A tyrosine on a helix of the target, a PD(D/E)XK endonuclease domain-containing protein from Bdellovibrionota, marked the site where a 65-residue minibinder was modelled. All structures and changes in binding described here came from computation, not experiment.

Target sequence: MKIESELTLTKVPYKKLSGKAKETYNFQKVSAMLVDYGFATNWLNVDFESADFIAAHFNGVDIIKVQLKSRITISKKYMGKGKDIYICFPLGDSFCLVSHNKLVQYIGKATDWLKSYSWRKNNGYSAAQPSKKLKELLAKHLL

Starting binder: MRRYKVTFKIETEDGDYEDSFTVDEEDLPEFLAIVKKHGVKEAAKYFMGHVEDAESITSSVRLVE

That tyrosine, Y117, shared the site with W113, Y125 and loop residues including R71 and A128. Below, residues numbered up to 65 are the binder's and all higher numbers are the target's. Each mutant was compared with its parent, the best design up to that point.

The first mutant combined D19I and F21L in the binder's second strand. D19 had formed a salt bridge with R71, rested against A127 and hydrogen-bonded to the A128 backbone, while F21 lay against Y117. Computed binding went down, and the mutant could not be placed reliably. Isoleucine cannot make a side-chain hydrogen bond, a plausible cost, though leucine may also have contributed.

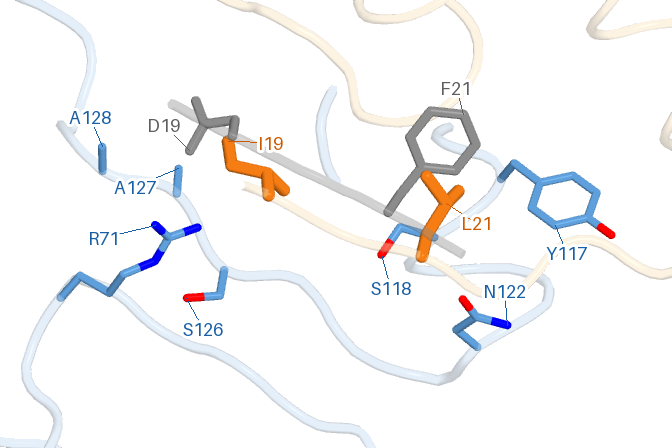
D19I and F21L near target R71, Y117 and A128, with old side chains in gray, new ones in orange and target residues in blue. In every panel, a dashed line is a polar contact in that particular model; a bond that most other predictions lack is treated as absent in the text.

D19V replaced the same aspartate, alongside G49E at a loop glycine that grazed D112, W113, S116 and Y125. This was a poorer predicted binder, with no dependable bound arrangement. Valine lacks aspartate's polar group, and glutamate may have been crowded or repelled by D112.

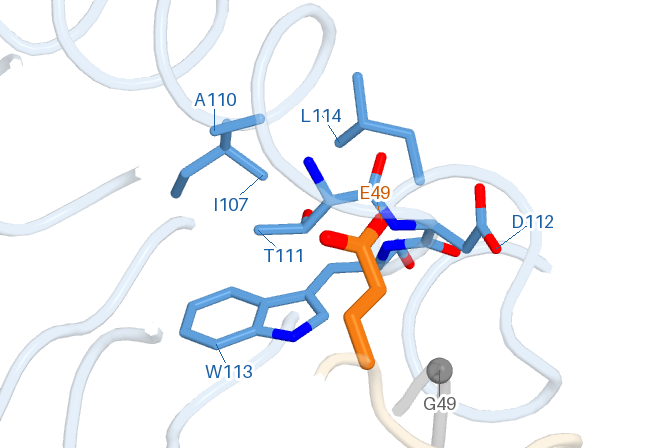
G49E laid onto the parent's pose, near target T111, D112 and W113.

V23T altered a strand residue lying against Y117, and D53S a loop residue just within reach of K132. The modelled interaction got weaker, and its geometry was uncertain. Threonine resembles valine in shape, but its hydroxyl may have suited the aromatic surface less well than a methyl group.

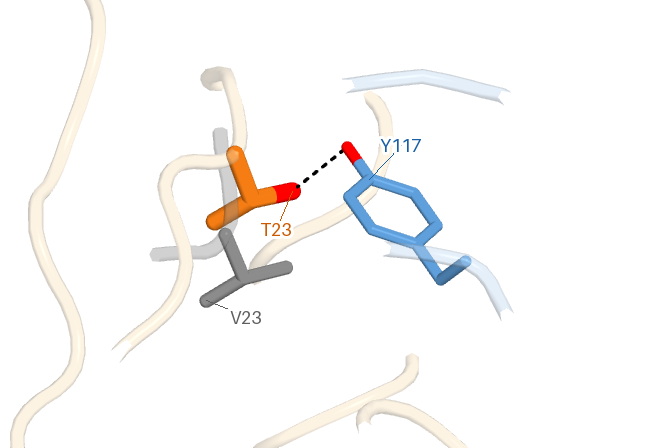
V23T beside target Y117.

D19G removed the side chain that met R71 and A128, while D24L changed a strand residue with a backbone hydrogen bond to Y117. The pair was expected to reduce affinity. No trustworthy complex emerged, but glycine could have both loosened the strand and forfeited the bond to A128.

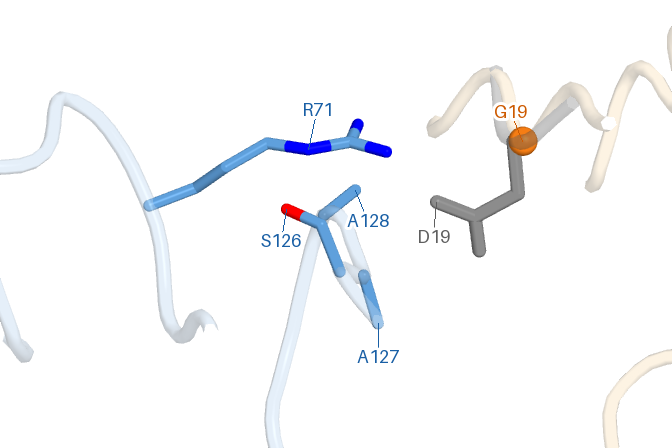
D19G laid onto the parent's pose, near target R71, A127 and A128.

Y46L and M48H came together in the second helix, where Y46 had brushed S116 and Y117, and M48 had leaned on Y125 and made a backbone hydrogen bond to it. Computed binding went up, making this the parent. L46 formed a backbone-to-backbone hydrogen bond with Y117, H48 kept the Y125 contacts and added a hydrogen bond to S118, and E52 settled against S131. Histidine's polar ring probably suited a patch offering both aromatic surface and hydroxyls, although either mutation could explain the gain.

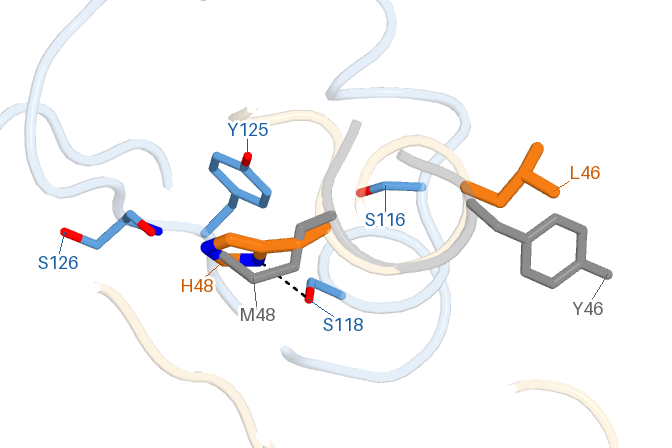
M48H and Y46L with target S116, S118, Y125 and S126.

V23F enlarged the valine touching Y117, and H50F replaced a loop histidine that now contacted A127 and Q129, hydrogen-bonding to the latter's backbone. The result was a far poorer predicted binder with no clear docking position. A phenyl ring may have been too large at position 23, and at position 50 it retained bulk without polarity.

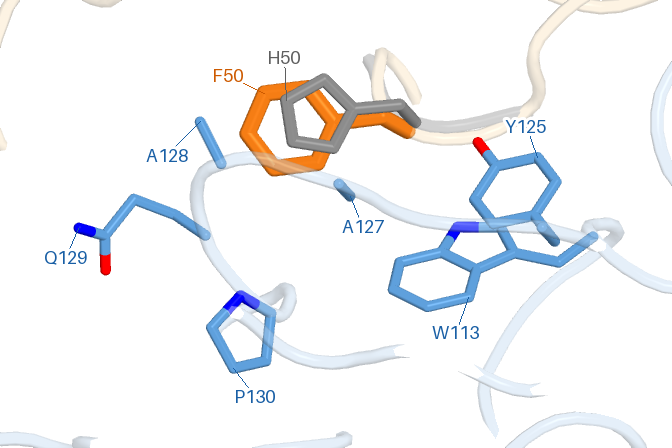
H50F among target W113, Y125, A127 and Q129.

The mutations F47I and G49S fell in the second helix and the following loop. F47 had pressed against Y117 and made backbone hydrogen bonds with Y117 and S118, while the G49 backbone bonded to W113. Computed binding fell sharply, leaving the contacts unresolved. Branched isoleucine may have distorted the helix, or serine may not have fitted where glycine did.

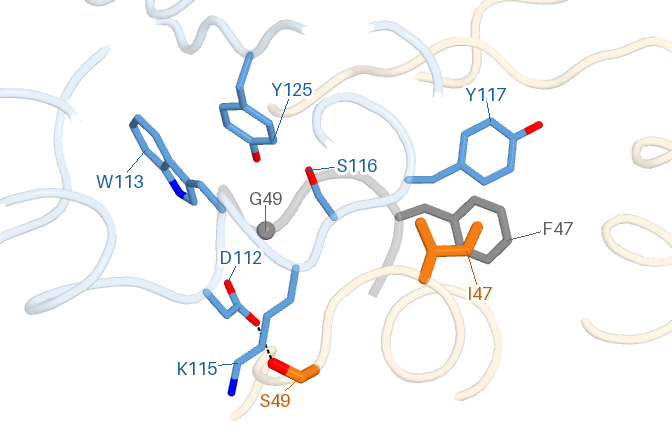
F47I and G49S near target W113, S116, Y117 and Y125.

Y17Q exchanged a strand tyrosine lying over A128 and Q129, and D53E lengthened an aspartate now hydrogen-bonded to the K132 backbone. Together they weakened the modelled interaction. Q17 touched only A128, E53 held no lasting contact, and packing was lost between D19 and A128 and between E52 and S131. These small losses along one side of the site probably added up.

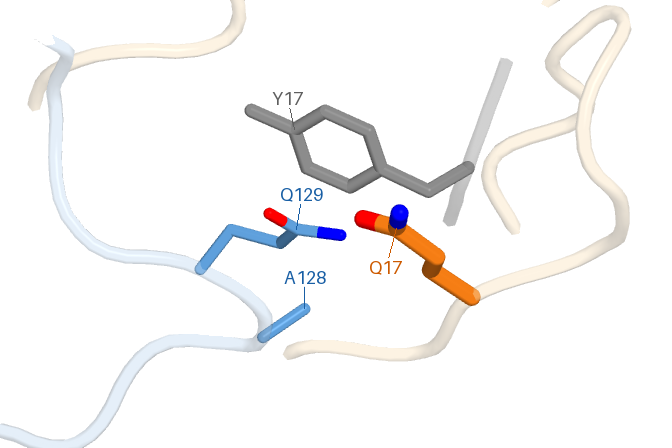
Y17Q beside target A128 and Q129.

K45M changed a helix lysine that skimmed D112, and E52Q the loop glutamate resting on S131. Predicted affinity was reduced, and the binder's placement became doubtful. Both mutations removed a charge, so electrostatics may have mattered, but such sparse contacts gave no firm explanation.

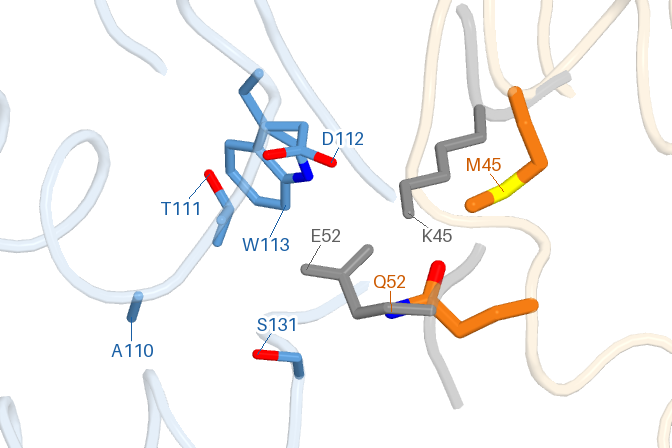
E52Q and K45M near target D112, W113 and S131.

E26Q and D27Q neutralized neighbors in the first helix. E26 had scarcely reached K121, whereas D27 formed a salt bridge with it and both touched and hydrogen-bonded to Y117. The modelled interaction became much weaker, with no settled geometry. Disturbing D27 seemed the likelier cause, since glutamine is longer as well as uncharged, but the mutations were not tested apart.

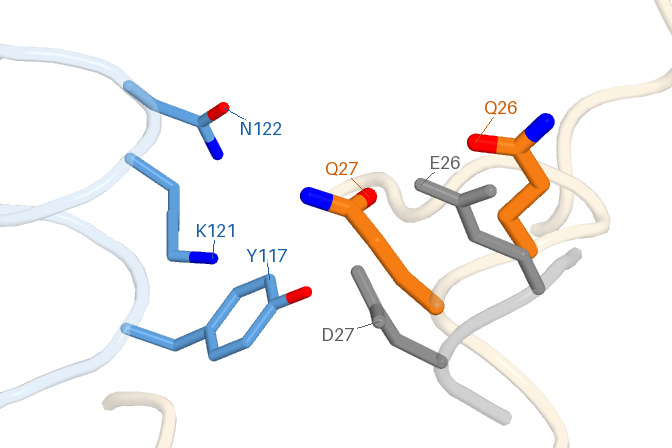
D27Q and E26Q with target Y117, K121 and N122.

D19W and D24Y put aromatic rings in place of the strand aspartates, the first contacting R71, A127 and A128, the second Y117. This mutant was expected to reduce affinity greatly, and it could not be docked convincingly. Tryptophan may have crowded the target loop while disrupting the hydrogen bond to A128.

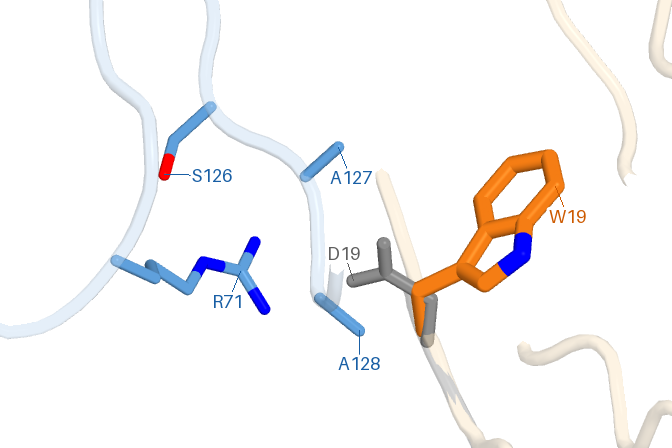
D19W laid onto the parent's pose, near target R71, A127 and A128.

F47R and H48T replaced adjacent helix residues, F47 engaging Y117 and S118, and H48 engaging S118 and Y125. Computed binding dropped steeply, and no reliable contacts could be assigned. The likely cost was losing the rings that met the target's tyrosines, perhaps compounded by placing a charge against Y117.

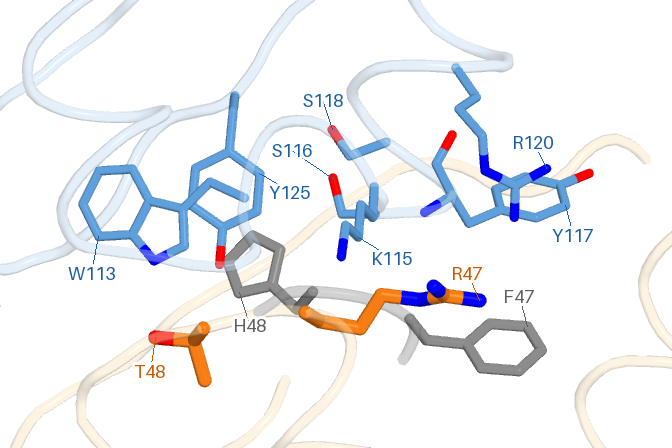
F47R and H48T near target Y117, S118 and Y125.

F21Y added a hydroxyl to the ring touching Y117, and K45R kept a positive charge at the fringe of D112. The mutant was a poorer predicted binder. Both new residues kept the old contacts, but D19 no longer lay against A128. The larger ring may have nudged the strand, though the contacts explained little.

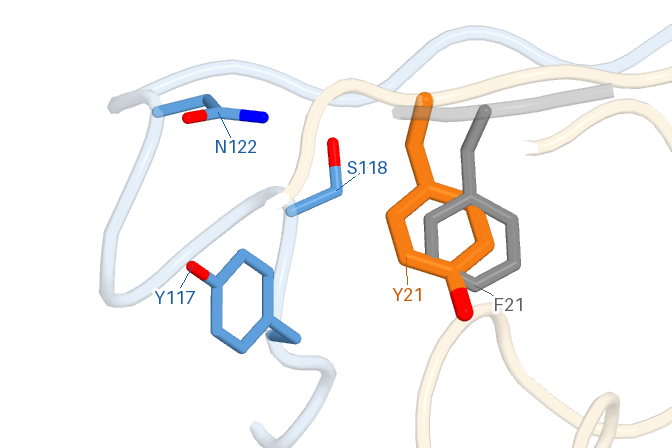
F21Y beside target Y117, S118 and N122.

F21V shrank that same neighbor of Y117, while V51G trimmed a loop residue with no persistent target contact. The modelled interaction got stronger, and both mutations were carried forward. V21 touched S118 as well as Y117, and G51 remained free of the target. H50 gained packing with W113 and a hydrogen bond to Y125, while Y17 left Q129 and E52 left S131. Valine favors strands and glycine permits unusual turns, so either might have let the binder seat better.

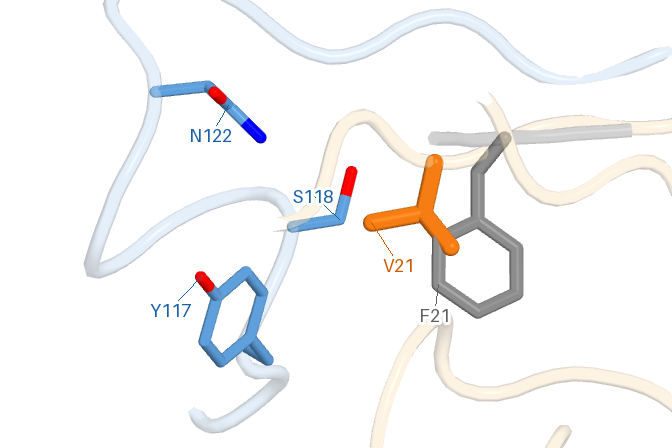
F21V beside target Y117, S118 and N122.

E11N changed a first-strand residue lacking any stable target partner, and H50G deleted the ring that touched W113 and A127 and bonded to Y125. The pair was expected to enhance affinity, and the mutant became the parent. Neither new residue engaged the target consistently, and H48 lost its hydrogen bond to S118. The contacts did not explain the gain; relief of loop strain was one possibility.

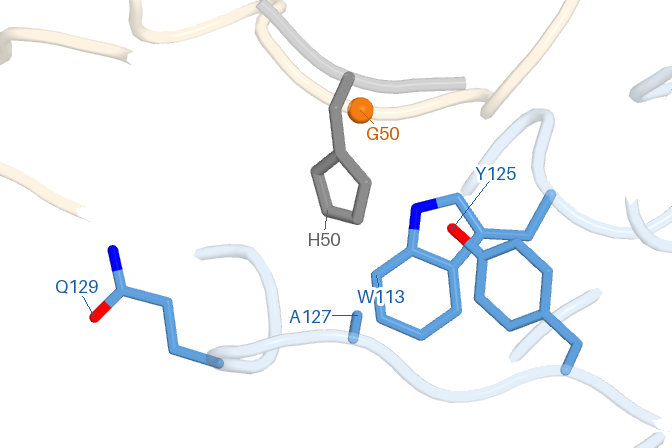
H50G among target W113, Y125, A127 and Q129.

Y17S and D19N altered the second strand, where Y17 rested on A128 and D19 paired with R71, touched A127 and A128, and bonded to the A128 backbone. Computed binding rose, and the mutations were kept. S17 only grazed A128, and N19 retained the hydrogen bond without the salt bridge. Elsewhere, E52 gained a hydrogen bond to W113 and R3 lost one to N122. Set beside the isoleucine, valine, glycine and tryptophan mutants, this suggested that a short hydrogen-bonding side chain mattered more than charge at position 19.

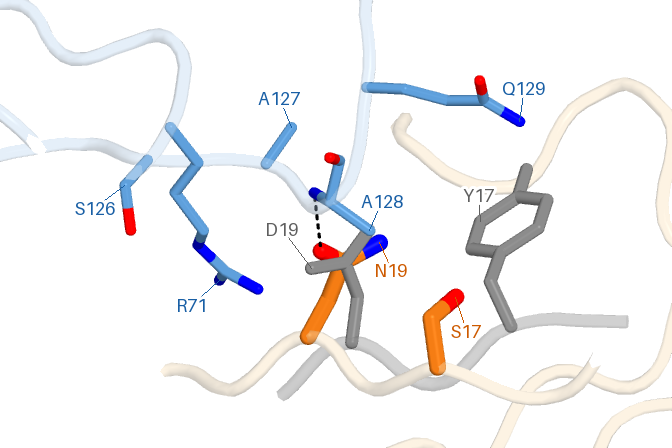
D19N and Y17S near target R71, A128 and Q129.

That mutant was the best overall and a far better predicted binder than the start, with a confidently modelled interface. It carried E11N, Y17S, D19N, F21V, Y46L, M48H, H50G and V51G.

Final binder: MRRYKVTFKINTEDGDSENSVTVDEEDLPEFLAIVKKHGVKEAAKLFHGGGEDAESITSSVRLVE

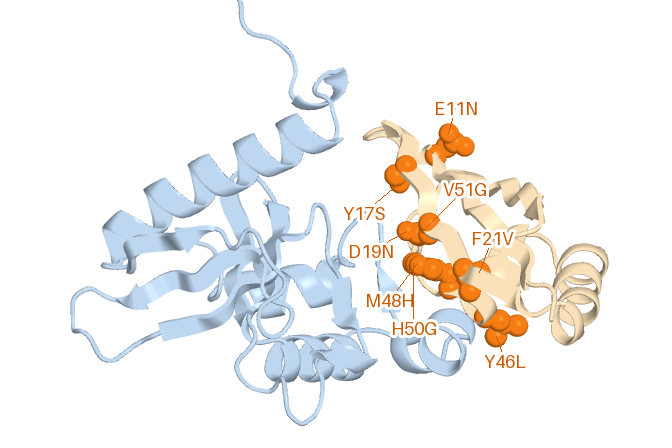
The whole final complex, with the target in pale blue, the binder in pale orange and side chains that differ from the start as orange spheres.

The predictions favored a binder that surrounded target Y117 with compact valines at 21 and 23, aspartate at 27 and phenylalanine at 47. They also favored histidine at 48 against Y125, a short polar residue at 19 for the A128 backbone, and glycines at 49 to 51, with G49 and E52 meeting W113. Backbone hydrogen bonds from positions 18, 22, 24 and 46 to 49 carried much of the remaining interface. Because mutations came in pairs, each preference remained an inference. Disfavored designs had nonpolar residues or glycine at 19, tyrosine at 21, bulk or polarity at 23, neutral amides at 26 and 27 or at 52, no aromatic ring at 47, or a side chain at 49.